Scientist: The target is an endolysin, with this sequence: MKINQNGLDLLKRFEGVRLKPYLCPAGIATISIGCTYYPDGTKVRMTDPEISPARATEIFLNVLKHYESSVDSFTRDDITQNQFDALVSLSYNIGTGALKKSTLLKKVNADPNDKFIESQFLIWNKVNGVPVKGLTLRRQAESKLYFS

The starting design is a 94-residue minibinder: SEKEILERAYKKIAKAQGKDVEKLGEIFRKDPDKFIEYLEKEFGGESSFSIRRGFKEILSEEERKEFSKLLLEIADNLPEEAANFAYNLAAYLQ

A model of the two together, with the target as the first chain:
């Protein structure tokens, strides 16, 4: 499966989009939403010109292929598009390894309509056992999409 | 010590950004709250993937744990935007 507009809108809502090159914390030239390479494989450079929002989306979709492939391989074949999009969004934020090991994924594969999946999204909101507001809001939005 | 670990962490961040290590070190030692506000200004608009990958690439597990503890200790004393950033960054450093 591939992400559609609902998943893209959700990711853009919670992720910063940069149209000019910037340095990530590691000092690597980055653009759009965490992208260090363009779709053609060339490296982002700090001297590169500002890109359009449409080009930023195109570059980001290329990065999302990894998360789409991972979620697709982890999940049963009959999940809905909204369920897929929600899981891609979560996987992008928490990492594919965390999703793979999660109780959330086990419940999705057992019954994708299990109402307890909602709480399994929400638990990914903690640091050292303490809920974090920004993560809670994001998990709530992802859960809402999943059940839409 | 916790101070030595945190000293290494901010120096690695400053070096990776091409910033003056001593100047940022003065900010960190004098007022850790202002250092976190600086980080929010620099990285607050970046994606979660970029932040998580970037910090994990330059900081050791030990440095990330100590930095996460500091972020959680001071977050409630920060202005709302910086507090939200501190909580999110602490989560991303895990």
């Amino acid at each position: 499966m591939k992400i559609n507009q609902n998943g893209l809108d959700l990711l853009k809502r919670f992720e910063g989009v940069r149209l000019k090159p910037y340095l990530c914390p590691a000092g690597i030239a980055t653009i759009s939403i965490g992208c260090t390479y363009y779709p053609d494989g060339t490296k982002v450079r700090m001297t590169d010109p500002e890109i359009s929002p449409a080009r930023a989306t195109e570059i980001f979709l290329n990065v999302l292929k990894h998360y789409e492939s991972s979620v697709d391989s982890f999940t049963r074949d009959d999940i809905t598009q909204n369920q897929f999009d929600a899981l891609v969004s979560l996987s992008y934020n928490i990492g594919t390894g965390a999703l793979k090991k999660s109780t959330l994924l086990k419940k999705v594969n057992a019954d994708p309509n299990d109402k307890f999946i909602e709480s399994q999204f929400l638990i990914w909101n903690k640091v050292n056992g303490v809920p974090v507001k920004g993560l809670t809001l994001r998990r709530q939005a992802e859960s809402k999409l999943y059940f839409s | 010590s916790e101070k030595e670990i945190l000293e290494r962490a901010y120096k690695k961040i400053a070096k990776a950004q091409g910033k003056d290590v001593e100047k940022l070190g003065e900010i960190f030692r004098k007022d850790p709250d202002k250092f976190i506000e600086y980080l929010e200004k620099e990285f607050g608009g970046e994606s979660s993937f970029s932040i998580r990958r970037g910090f994990k690439e330059i900081l050791s597990e030990e440095e990330r744990k100590e930095f996460s503890k500091l972020l959680l200790e001071i977050a409630d004393n920060l202005p709302e935007e910086a507090a939200n950033f501190a909580y999110n960054l602490a989560a991303y450093l895990q």

How does it sit?

Colleague: All structures and outcomes here are computed predictions about the interface, not measurements. Binder helix 4 and the preceding loop are central: S47, S48, F49 and R52 meet a patch including target E15, G34, Y92 and N93. Binder A16, Q17, F43, F55, E57 and I58 gather around target C24, P25 and A26. Binder L72, Y87, A90 and Q94 cover target V127, N128 and V132.

Scientist: Binder F43 rests against target P25, while R52 hydrogen-bonds to the backbone of target Y92 and N93 and lies against N93 and I94. Could F43Y with R52Y cost the binder some grip?

Colleague: Yes, the predicted grip loosens, and no reliable pose emerges. Tyrosine cannot reproduce arginine's spread of hydrogen-bond donors, which may matter, but F43Y could also contribute.

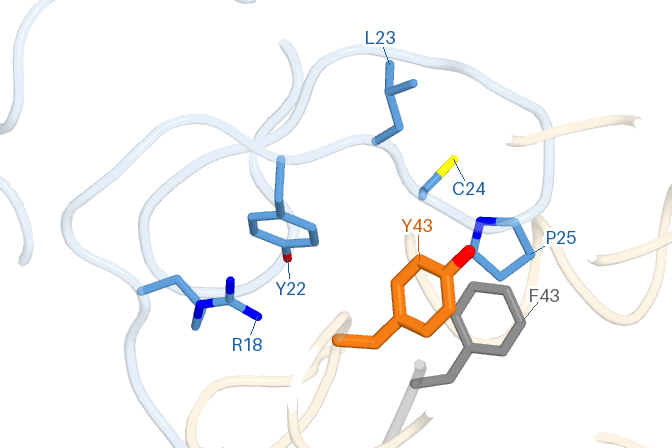
F43Y with target R18, Y22, L23, C24 and P25, showing the old side chain in gray, the new in orange and target residues in blue. Throughout, dashed lines are the polar contacts of just the one model drawn; the discussion ignores those that don't recur across predictions.

Scientist: Binder A91 grazes target V127 and L135. Is A91V, paired with R52Y at that backbone contact, an upgrade over the parent sequence?

Colleague: No, it's a predicted downgrade, with uncertain placement. Both designs containing R52Y fall behind, which casts suspicion on losing the arginine, though neither isolates it.

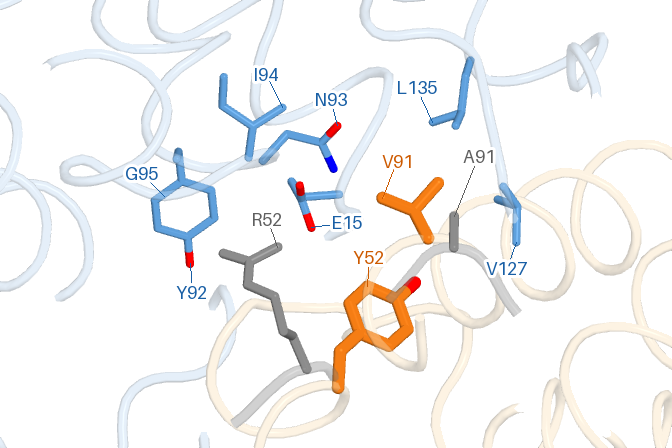
R52Y and A91V with target E15, Y92, N93, I94, G95, V127 and L135.

Scientist: Binder Q17 hydrogen-bonds to the backbone of target C24, and I51 brushes target P25. I'm deciding whether to order Q17N with I51L. Does it bind better or worse?

Colleague: Worse; predicted binding drops. The new contacts are unresolved, but the shorter asparagine might fail to reach that backbone.

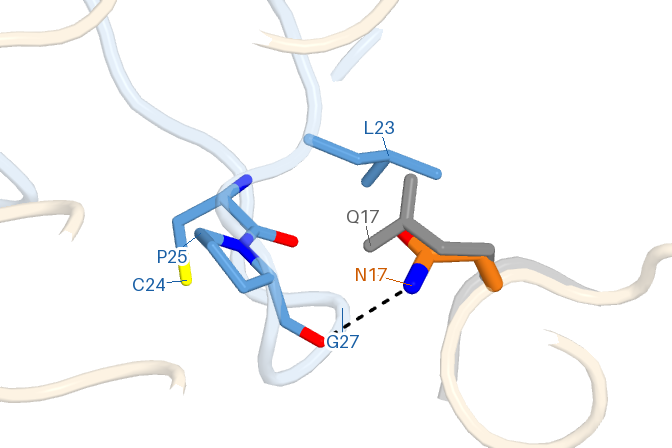
Q17N with target L23, C24, P25 and G27.

Scientist: Binder A16 and I58 both lie against target A26. Is binding gained or reduced with A16E and I58L?

Colleague: Reduced, in the prediction, with no dependable pose. A charged glutamate may suit this small nonpolar contact poorly, or leucine's different branching may spoil the fit.

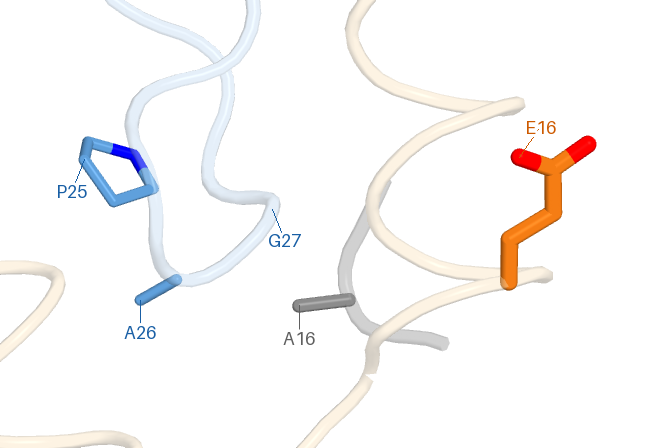
A16E laid onto the parent's pose, with target P25, A26 and G27.

Scientist: Binder G45, in the loop, skims target G16, V17 and R18, as A91 does target V127 and L135. Could G45Y with A91I cost some grip?

Colleague: Yes, the modelled grip loosens, and the binder's position is unclear. The loop may need glycine's flexibility, or either larger side chain may crowd the target.

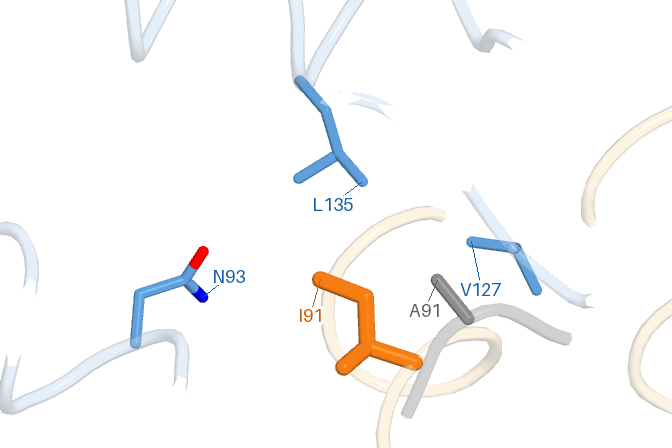
A91I with target N93, V127 and L135.

Scientist: Binder E46 leans on target Y22. Binder S47 touches target E15 and I33 and hydrogen-bonds to target Y92 and the G34 backbone. In helix 6, N84 has no lasting contact, and the binder's own Y92 grazes target N93. Are E46D, S47N, N84K and Y92W together an upgrade?

Colleague: No, they're a computed downgrade. Disturbing the serine's hydrogen bonds is a plausible cause, but with four substitutions and no trustworthy pose, I can't assign blame.

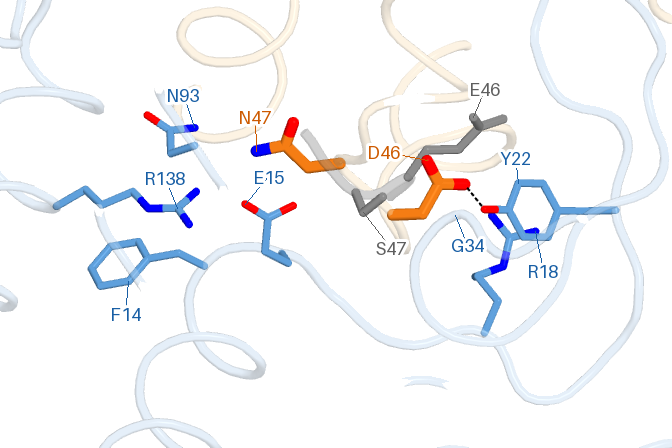
S47N and E46D with target F14, E15, R18, Y22, G34, N93 and R138.

Scientist: In helix 4, binder S50 lightly touches target Y22, C24, P25, T30 and G34, and F55 sits against target P25. If I order S50G with F55H, should I expect better or worse binding?

Colleague: Worse; expected binding drops, and the contacts can't be placed. Glycine may destabilize the helix, while histidine offers the proline a more polar partner.

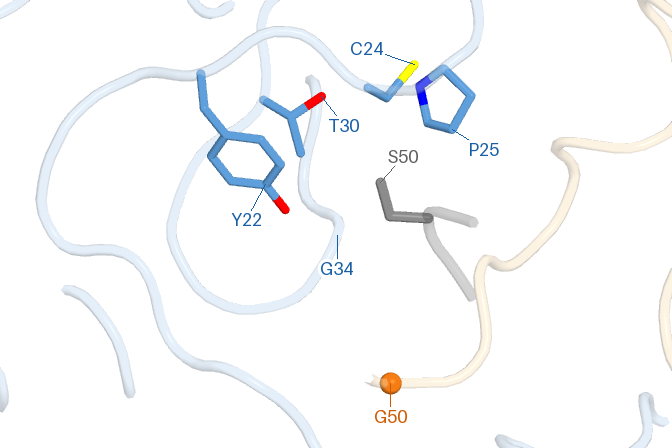
S50G laid onto the parent's pose, with target Y22, C24, P25, T30 and G34.

Scientist: Along binder helix 6, N84 lacks a steady partner, Y87 meets target V132, A91 skims target V127 and L135, and Y92 skims target N93. Is binding gained or reduced with N84H, Y87F, A91V and Y92W?

Colleague: Reduced, as modelled, with no settled pose. Every design enlarging A91 has fallen behind, suggesting limited room there, although other substitutions always accompany it. The starting design remains the parent sequence.

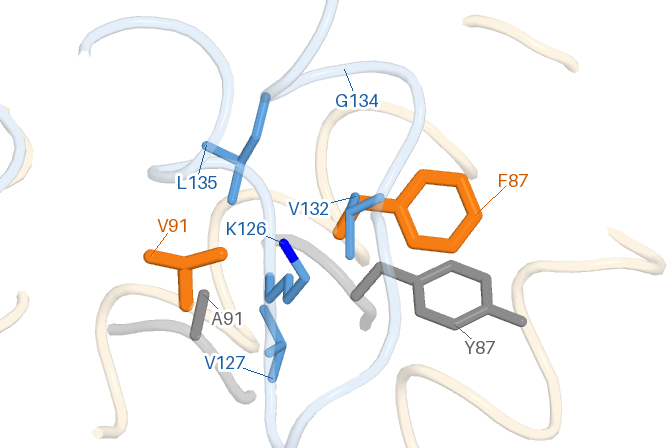
A91V and Y87F with target K126, V127, V132, G134 and L135.

Scientist: Binder F49 presses against target G34, Y67 and Y92, while I74 in helix 5 has no steady target contact. Could F49L with I74Y cost some grip?

Colleague: No, the predicted grip tightens, and this becomes the parent sequence. L49 keeps only target Y92, and Y74 has no lasting contact. Binder I51 now meets target P25, and binder Y92 hydrogen-bonds to target N93, while S47 loses its packing against target E15. The smaller leucine may let helix 4 settle differently, though I74Y could act through the fold.

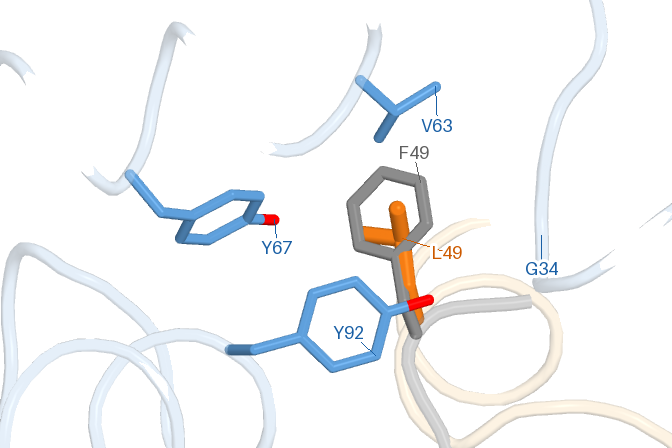
F49L with target G34, V63, Y67 and Y92.

Scientist: Binder Y87 rests on target V132, and N88 just reaches target V132 and L135. Is Y87L with N88E an upgrade over this new parent sequence?

Colleague: Yes, it's a predicted upgrade, and both carry forward. L87 retains V132, E88 brushes target V132, G134 and L135, and binder Y92 gains packing against L135. Helix 6 may fit this largely nonpolar patch more snugly, but the credit can't be divided.

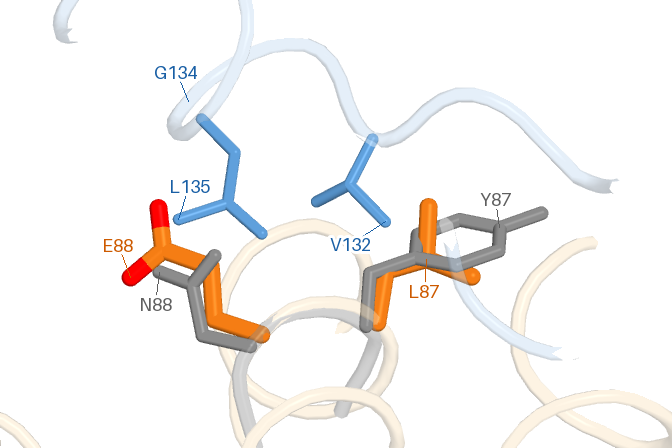
Y87L and N88E with target V132, G134 and L135.

Scientist: Binder A16 touches target A26, and L72 in helix 5 lies against target V127 and N128. I'm considering ordering A16R with L72Y. Better or worse?

Colleague: Far worse; predicted binding drops sharply, leaving no reliable pose. Both substitutions add bulk at existing contacts, so crowding is plausible. Designs with either charge at binder position 16 fare poorly, hinting that it needs something small.

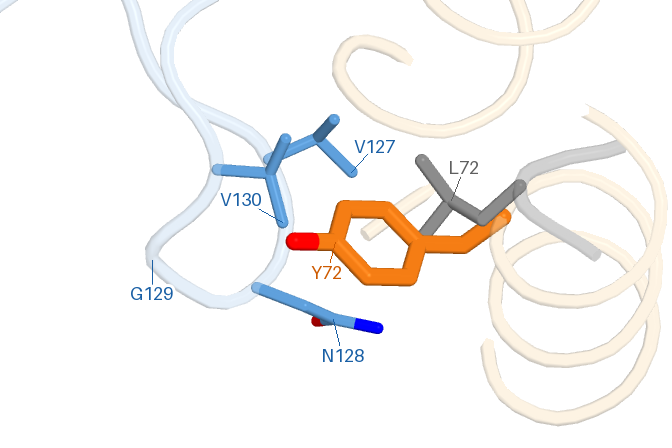
L72Y laid onto the parent's pose, with target V127, N128, G129 and V130.

Scientist: Binder V21 in helix 2 has no steady target contact, and loop residue E46 rests against target Y22. Is binding gained or reduced with V21P and E46L?

Colleague: Gained, by prediction, and both join the parent sequence. L46 lies against target R18 and Y22, binder S50 gains a hydrogen bond to Y22, and P21 has no regular partner. Leucine probably suits the aromatic ring and arginine's hydrocarbon stem, though an indirect effect of proline remains possible.

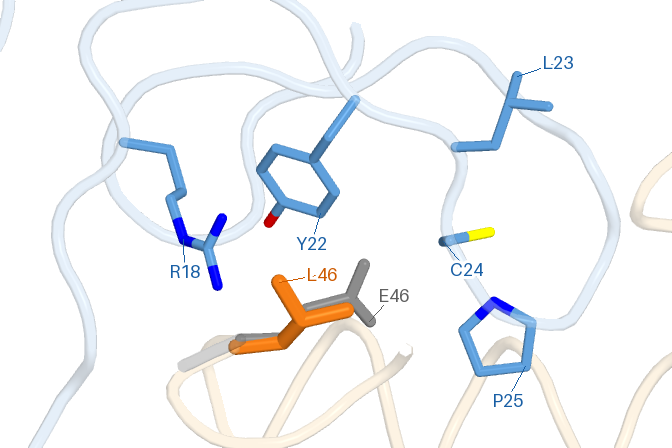
E46L with target R18, Y22, L23, C24 and P25.

Scientist: Neither binder K23 in helix 2 nor E73 in helix 5 consistently touches the target. Could K23E with E73K cost some grip?

Colleague: No, the computed grip stays about as before. Neither new side chain engages the target, which probably explains why. The parent sequence stays unchanged.

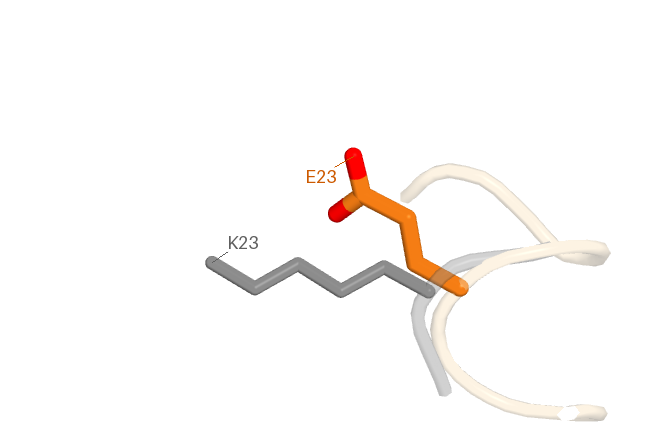
K23E, with no target residue close enough to draw.

Scientist: Binder S50 now hydrogen-bonds to target Y22. Binder A9, E40 and F67, in helices 1, 3 and 5, lack steady target contacts. Are A9V, E40Q, S50D and F67L together an upgrade?

Colleague: Yes, they're a modelled upgrade, and all four are kept. D50 preserves the hydrogen bond and also nestles against Y22. However, binder L46 loses target R18, and S47 loses its hydrogen bond to the target G34 backbone. A carboxylate is a good acceptor for a tyrosine hydroxyl, which may help, but these mixed contact changes don't fully explain the gain.

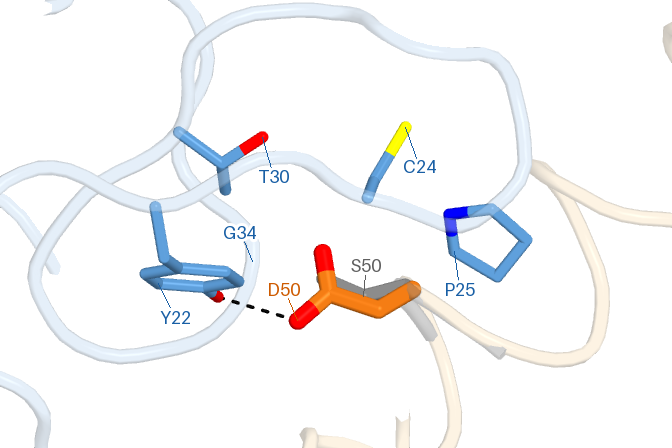
S50D with target Y22, C24, P25, T30 and G34.

Scientist: Binder Q17 now hydrogen-bonds to the target backbone at C24 and P25, and R52 does so at target Y92 and N93. Before I order Q17R with R52F, does it bind better or worse?

Colleague: Much worse; predicted binding falls steeply, with no credible placement. Phenylalanine's side chain cannot donate those hydrogen bonds, and arginine may be too long to replace glutamine. That fits the earlier losses involving these positions, without separating their effects.

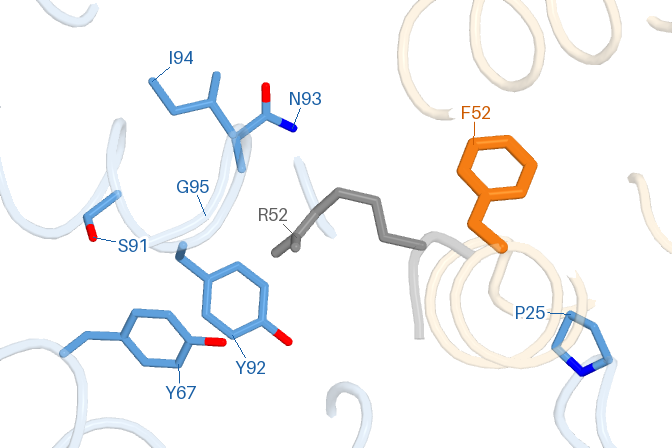
R52F laid onto the parent's pose, with target P25, Y67, S91, Y92, N93, I94 and G95.

Scientist: Which design comes out best overall?

Colleague: The one carrying A9V, V21P, E40Q, E46L, F49L, S50D, F67L, I74Y, Y87L and N88E. It is predicted to bind far better than the start, with a confidently modelled interface.

Its sequence is: SEKEILERVYKKIAKAQGKDPEKLGEIFRKDPDKFIEYLQKEFGGLSSLDIRRGFKEILSEEERKELSKLLLEYADNLPEEAANFALELAAYLQ

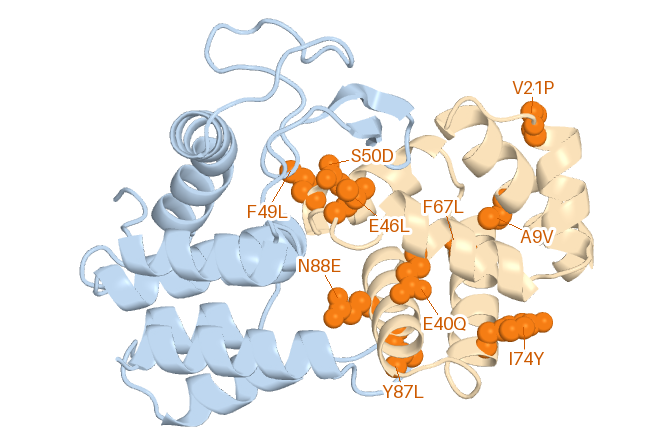
The final complex, with the target pale blue, the binder pale orange and side chains that differ from the start as orange spheres.

Scientist: So what does this target want from a binder?

Colleague: The predictions favor a hydrogen-bonded center flanked by nonpolar packing. In the final design, binder S48 bonds to target E15 and N93, D50 to target Y22, and binder Y92 to target N93. The target's backbone also takes hydrogen bonds: Y92 and N93 from binder R52, G34 from binder R53, and C24 and P25 from binder Q17.

On one flank, binder F43 and F55 offer aromatic rings to target P25, while A16, E57 and I58 surround target A26. On the other, binder L72, A90, A91 and Q94 cover target V127, and E80 forms a salt bridge with target K133. The favored designs have leucine at binder positions 46, 49 and 87, against target Y22, Y92 and V132 respectively.

The predictions argue against aromatics at binder position 52, changing the reach of Q17, and adding bulk at A16, L72 or A91. Since every design changes several residues together, each of these single-position preferences remains an inference.